# Tuning an antibody against a charged helical surface

The HPt domain-containing protein of Paremcibacter congregatus presents a chemically mixed site. Acidic and basic side chains sit close together on its helices, beside a loop with hydrophobic residues and exposed backbone. An antibody must cover this surface while replacing the hydrogen bonds its polar groups would otherwise make with water.

Target sequence: MSKNQHTLQQREMILRAQNFLDAESVGYGEKLAALIEQLRAALDSQDLAQAIRTTDLIQGQAGTFGWSLATEVAGWLKRLLNKQKEEGIKIQVNDLFLESFDRILTEKIKTECEAAVTLLLHIEATLKHIKEQ

Starting antibody Fv: VH: EVQLVESGGGLVQPGGSLRLSCAASGFTIIGVYIHWVRQAPGKGLEWVARIRLGSGIIRYADSVKGRFTISADTSKNTAYLQMNSLRAEDTAVYYCARKGYSSGFTSGAFDYWGQGTLVTVSS VL: DIQMTQSPSSLSASVGDRVTITCRASQDDVKVILINVAWYQQKPGKAPKLLIYWTDFLQSGVPSRFSGSGSGTDFTLTISSLQPEDFATYYCQQNDNGRSTFGQGTKVEIK

All structures and outcomes here are computed predictions, plausible but untested by experiment. Antibody residues are labelled VH or VL and numbered sequentially along each chain; unlabelled residues belong to the target. Each step mutates the parent sequence, meaning the best design so far, and is compared with it.

## Step 1: VH R59H and VL D96N

VH R59H with VL D96N ranks far worse. VH Arg59 in CDR-H2 forms a salt bridge with Asp44, which histidine replaces with a hydrogen bond and packing. VL Asp96 in CDR-L3 pairs with Lys90, whereas asparagine turns to Gln92. Losing these charge pairs probably hurts, though the pose also shifts. The parent sequence stays.

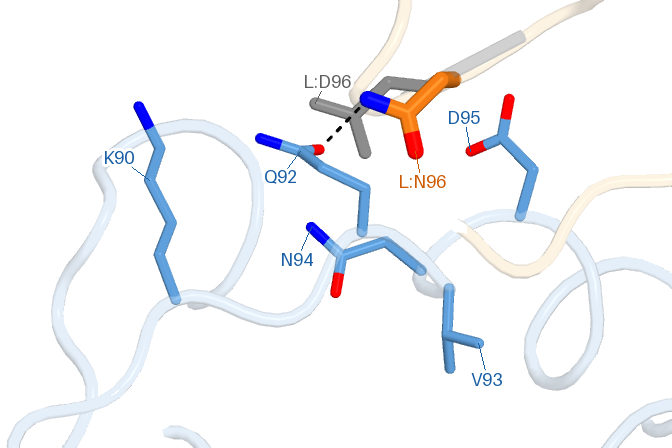
VL D96N near Lys90, Gln92 and Asp95, with the old side chain gray, the new one orange and target residues blue. Only one of the repeated predictions is pictured each time, with dashes for its possible hydrogen bonds; the discussion ignores those that don't recur across predictions.

## Step 2: VL V37L and VL D96N

Combining VL V37L and VL D96N is predicted to destabilize the complex, so neither is kept. VL position 37, in CDR-L1, has no lasting target contact with either side chain. Asparagine again gives up the Lys90 salt bridge, suggesting that the negative charge matters, although VL D96N is not tested alone.

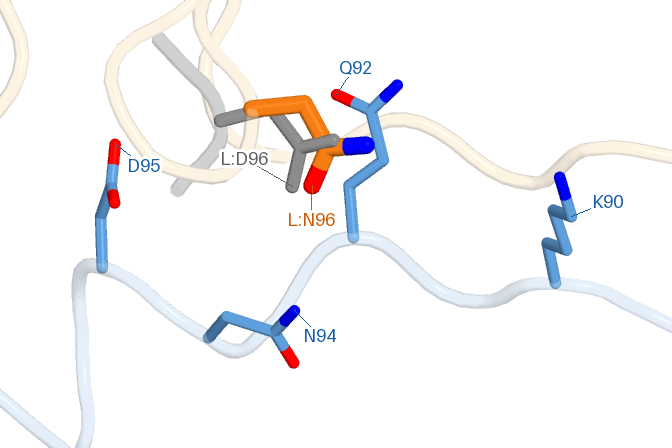
VL D96N beside Lys90, Gln92, Asn94 and Asp95.

## Step 3: VH Y33K

VH Y33K ranks worse and is dropped. In CDR-H1, VH Tyr33 hydrogen-bonds to Asp102; lysine instead forms a salt bridge with Glu99. Because Glu99 already pairs with VH Lys99, another positive charge may not repay the cost of shedding its water.

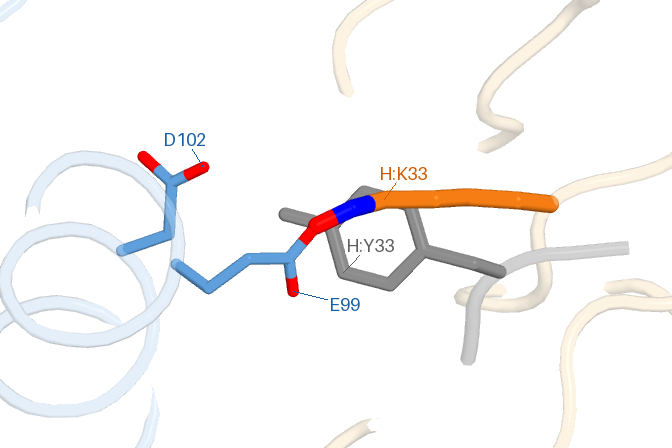
VH Y33K with Glu99 and Asp102.

## Step 4: VH I58T and VH G104I

Together, VH I58T and VH G104I rank far worse and are discarded. VH position 58 holds no steady contact before or after. In CDR-H3, the backbone of VH Gly104 hydrogen-bonds to Arg103, a link that isoleucine loses. The loop may need glycine's flexibility, but the mutations cannot be judged separately.

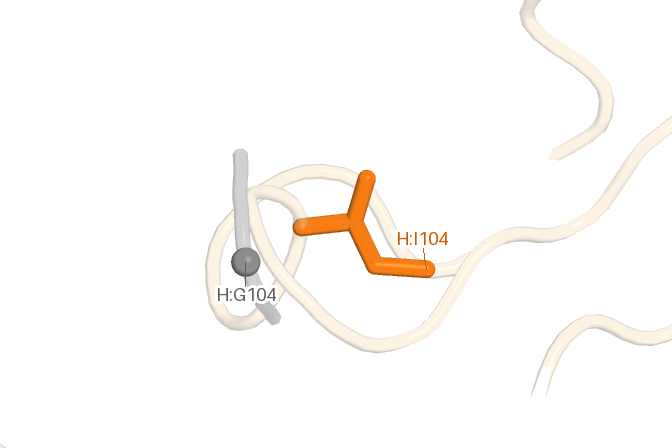
VH G104I, with the old antibody overlaid on the new pose and no target residue close enough to draw.

## Step 5: VL T55S and VL R99K

The ranking is essentially unchanged by VL T55S and VL R99K, and the parent sequence remains. VL Thr55 in CDR-L2 only grazes His129, and serine makes no consistent contact. Neither residue at VL position 99 in CDR-L3 engages the target, so these conservative swaps seem to have little to disturb.

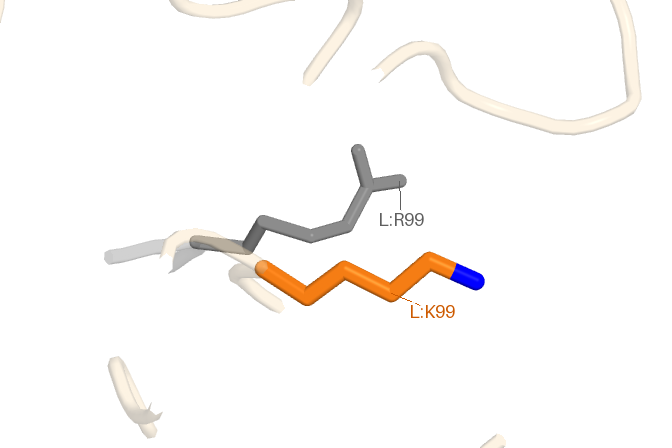
VL R99K, with no target residue within drawing distance.

## Step 6: VH F105P

VH F105P is predicted to stabilize the complex and enters the parent sequence. Proline rests against His122, as phenylalanine does, while nearby VH Tyr101 gains contact with Glu99. An aromatic ring is apparently unnecessary here, and proline's restricted backbone may hold CDR-H3 in a useful shape.

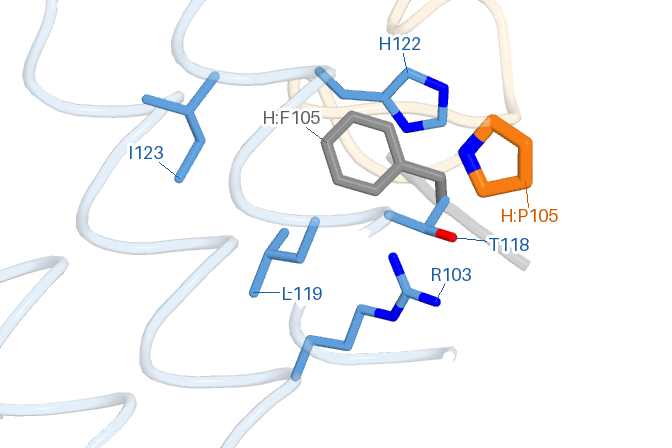
VH F105P among Arg103, Thr118, Leu119 and His122.

## Step 7: VH R52Y and VH I57L

With VH R52Y and VH I57L, the design ranks better, and both CDR-H2 mutations carry forward. Like the arginine it replaces, VH Tyr52 lies against Asp102 and hydrogen-bonds to Thr106, but it also bonds to the Asp102 backbone. VH Leu57 preserves isoleucine's contact with Arg40. The added bond, or less positive charge near Arg40, could explain the gain, but neither mutation can take sole credit.

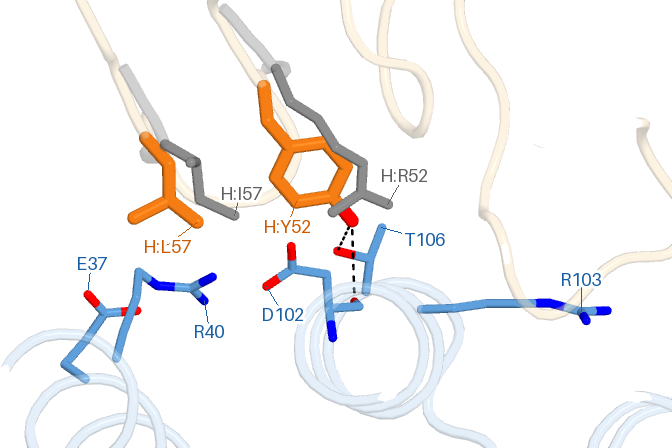
VH R52Y and VH I57L with Glu37, Arg40, Asp102 and Thr106.

## Step 8: VH G54R and VL N97D

VH G54R plus VL N97D ranks better, giving a new parent sequence. VH Gly54 in CDR-H2 scarcely reaches Thr106, whereas arginine lies against Glu37, where its charge should be welcome. VH Leu57 also gains contact with Ala41.

The CDR-L3 change looks less favorable. VL Asn97 hydrogen-bonds to Asn94, Asp95 and the Leu43 backbone; aspartate loses these bonds and puts a negative charge near Asp95. Gains around CDR-H2 may outweigh this, but the contacts do not settle the matter.

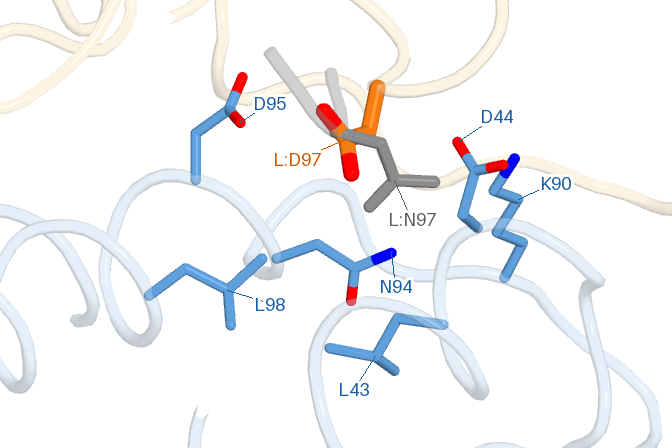
VL N97D near Leu43, Asn94 and Asp95.

## Step 9: VH R50L

A large destabilization is predicted for VH R50L, which is rejected. VH Arg50 in CDR-H2 forms a salt bridge with Asp44 that leucine cannot supply. VH Tyr52, which in the current parent sequence hydrogen-bonds to Glu37 and Arg40, loses those bonds too. The arginine may therefore help position the whole loop.

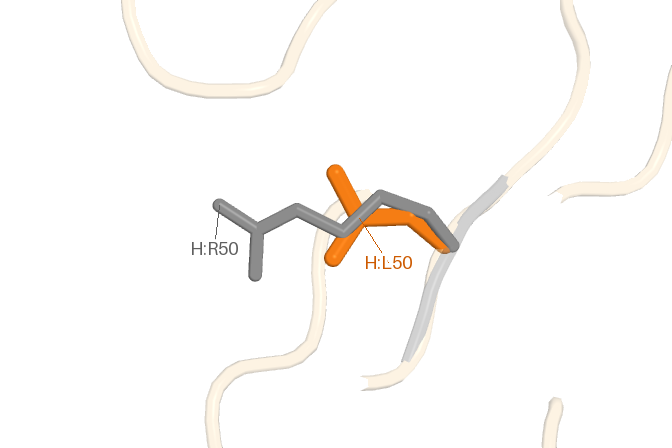
VH R50L, with the old antibody superimposed on the new pose and no target residue near enough to show.

## Step 10: VH Y101W and VL N36Y

The pair VH Y101W and VL N36Y ranks far worse and is set aside. VH Tyr101 lies along the helix from Glu99 to Glu107 and hydrogen-bonds to the latter. Tryptophan, bulkier and lacking the hydroxyl, merely brushes Glu99. In CDR-L1, replacing VL Asn36 trades a hydrogen bond to Asp95 for contact with Thr126. Either loss could contribute.

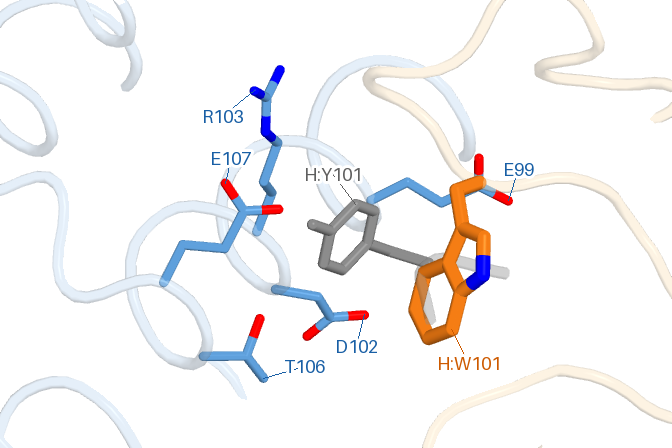
VH Y101W with Glu99, Asp102, Arg103, Thr106 and Glu107.

## Step 11: VL T55Q

VL T55Q ranks about level with the parent sequence and is not adopted. VL Thr55 now sits against His129, and glutamine keeps that contact while adding a hydrogen bond. Ordering a longer side chain may cancel the benefit. As the serine variant also suggests, this position seems tolerant of neutral polar residues.

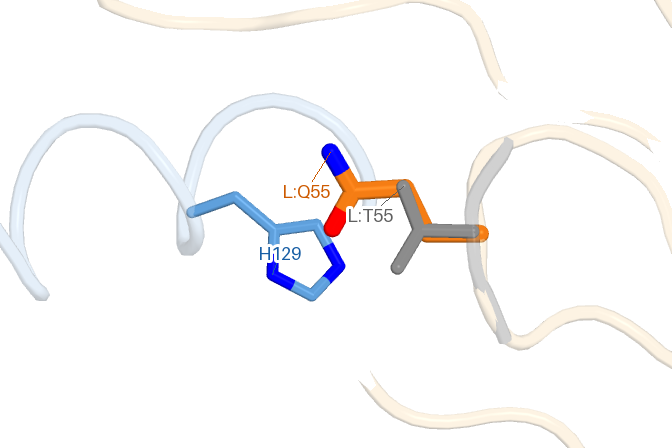
VL T55Q next to His129.

## Step 12: VH Y52R and VH L57T

Introducing VH Y52R and VH L57T is predicted to destabilize the complex, so the parent sequence stands. Arginine gains a salt bridge with Asp102, but abandons tyrosine's bonds to Glu37 and Arg40 and brings positive charge close to Arg40. Threonine retains little of leucine's packing across Arg40, Ala41 and Asp44. The new charge pair apparently cannot offset these costs.

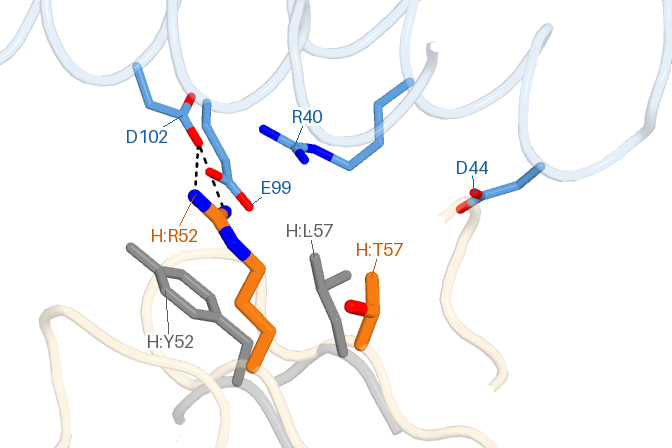
VH Y52R and VH L57T near Arg40, Asp44 and Asp102, with the old antibody overlaid on the new pose.

## Step 13: VH R50Y and VL I35L

VH R50Y with VL I35L ranks far worse, and neither is retained. Tyrosine loses the Asp44 salt bridge, as leucine does in step 9, making that a likely cause. VL Leu35 still touches Gln92 and Ile130 but lacks isoleucine's backbone hydrogen bond to Gln92, which may add to the penalty.

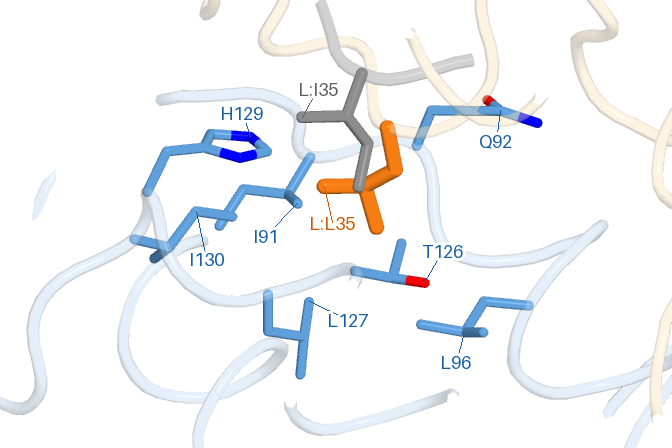
VL I35L among Gln92, Thr126, Leu127, His129 and Ile130.

## Step 14: VH S107D and VL L34G

VH S107D and VL L34G are predicted to destabilize the complex greatly and are dropped. In CDR-H3, aspartate keeps serine's backbone bond to Glu99, but its charge probably repels both Asp95 and Glu99. In CDR-L1, glycine keeps the backbone bond to Gln133 but removes leucine's packing against Gln92, and may loosen the loop.

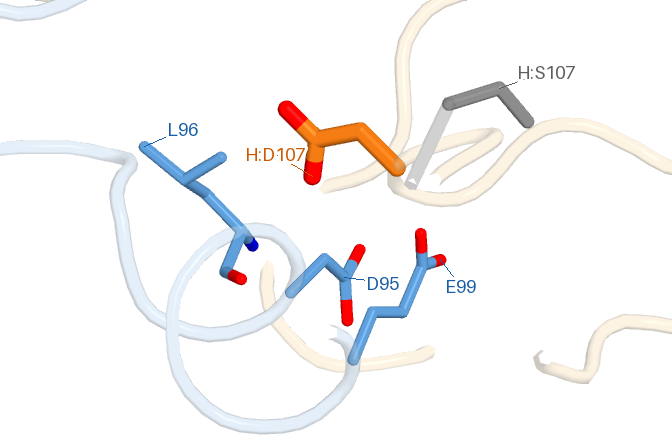
VH S107D beside Asp95, Leu96 and Glu99.

## Step 15: VH L57E

On its own, VH L57E ranks far worse and is rejected. Leucine's packing against Arg40, Ala41 and Asp44 gives way to a carboxylate near Asp44. VH Arg50 also loses Asp44, and VH Tyr52 loses Glu37, suggesting that repulsion at this position unsettles much of CDR-H2.

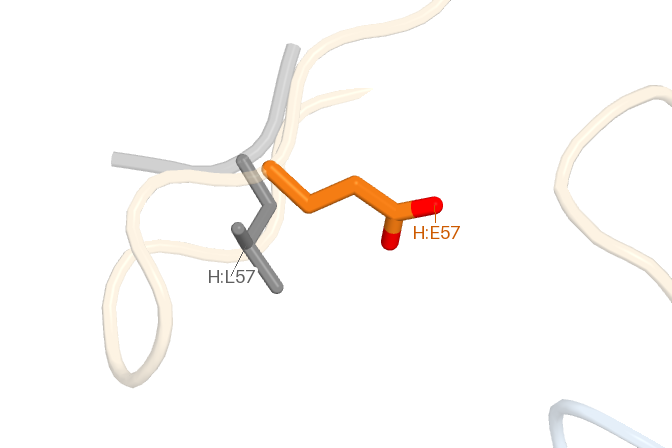
VH L57E, with the old antibody placed on the new pose and no target residue close enough to appear.

## Step 16: VH Y52T and VL D96E

The design carrying VH Y52T and VL D96E ranks far worse, leaving the parent sequence in place. Threonine makes none of tyrosine's contacts with Glu37 and Arg40. VL Glu96 preserves the Lys90 salt bridge, so the missing tyrosine is the likelier cause, though it is not isolated here.

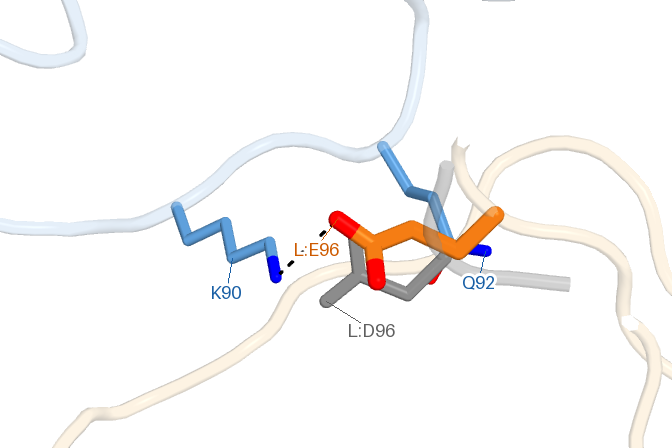
VL D96E with Lys90 and Gln92.

## What this target wants from a binder

The best design comes from step 8 and carries VH R52Y, G54R, I57L and F105P, plus VL N97D. It ranks far better than the starting antibody, and its interface is predicted with confidence.

Final sequence: VH: EVQLVESGGGLVQPGGSLRLSCAASGFTIIGVYIHWVRQAPGKGLEWVARIYLRSGLIRYADSVKGRFTISADTSKNTAYLQMNSLRAEDTAVYYCARKGYSSGPTSGAFDYWGQGTLVTVSS VL: DIQMTQSPSSLSASVGDRVTITCRASQDDVKVILINVAWYQQKPGKAPKLLIYWTDFLQSGVPSRFSGSGSGTDFTLTISSLQPEDFATYYCQQNDDGRSTFGQGTKVEIK

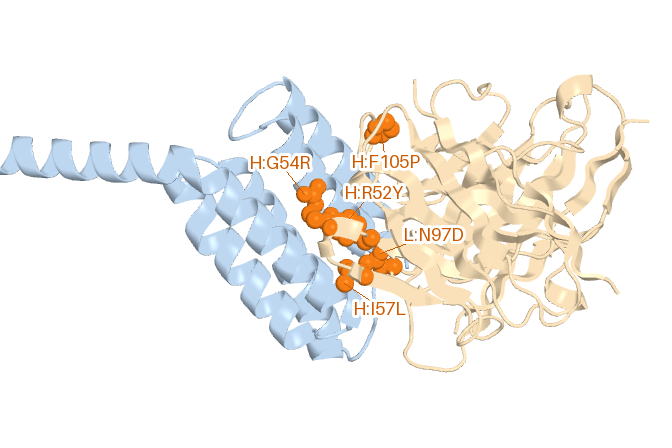
The whole final complex, with the target pale blue, the antibody pale orange and mutated side chains as orange spheres.

In CDR-H2, the predictions favor arginines at VH 50 and 59 facing Asp44, tyrosine at VH 52 spanning Glu37 and Arg40, and a hydrophobic side chain at VH 57. VH Arg54 adds contact with Glu37, although its benefit is seen only alongside VL N97D. In CDR-H3, they favor proline at VH 105 and, on the evidence of paired mutations, keeping VH Tyr101 and VH Gly104.

On the light chain, the modelled interface relies on CDR-L1 pairing its backbone with Lys90 and Gln92, while VL Ile33 and VL Ile35 cover Ile89, Ile91 and Ile130. An acidic residue at VL 96 appears to suit Lys90.

The predictions argue against acids at VH 57 and probably VH 107, and against giving up a well-placed tyrosine at VH 33 or 52 for a new salt bridge. On this crowded surface, they favor keeping the established charge pairs with Asp44 and Lys90 and surrounding them with close packing and hydrogen bonds.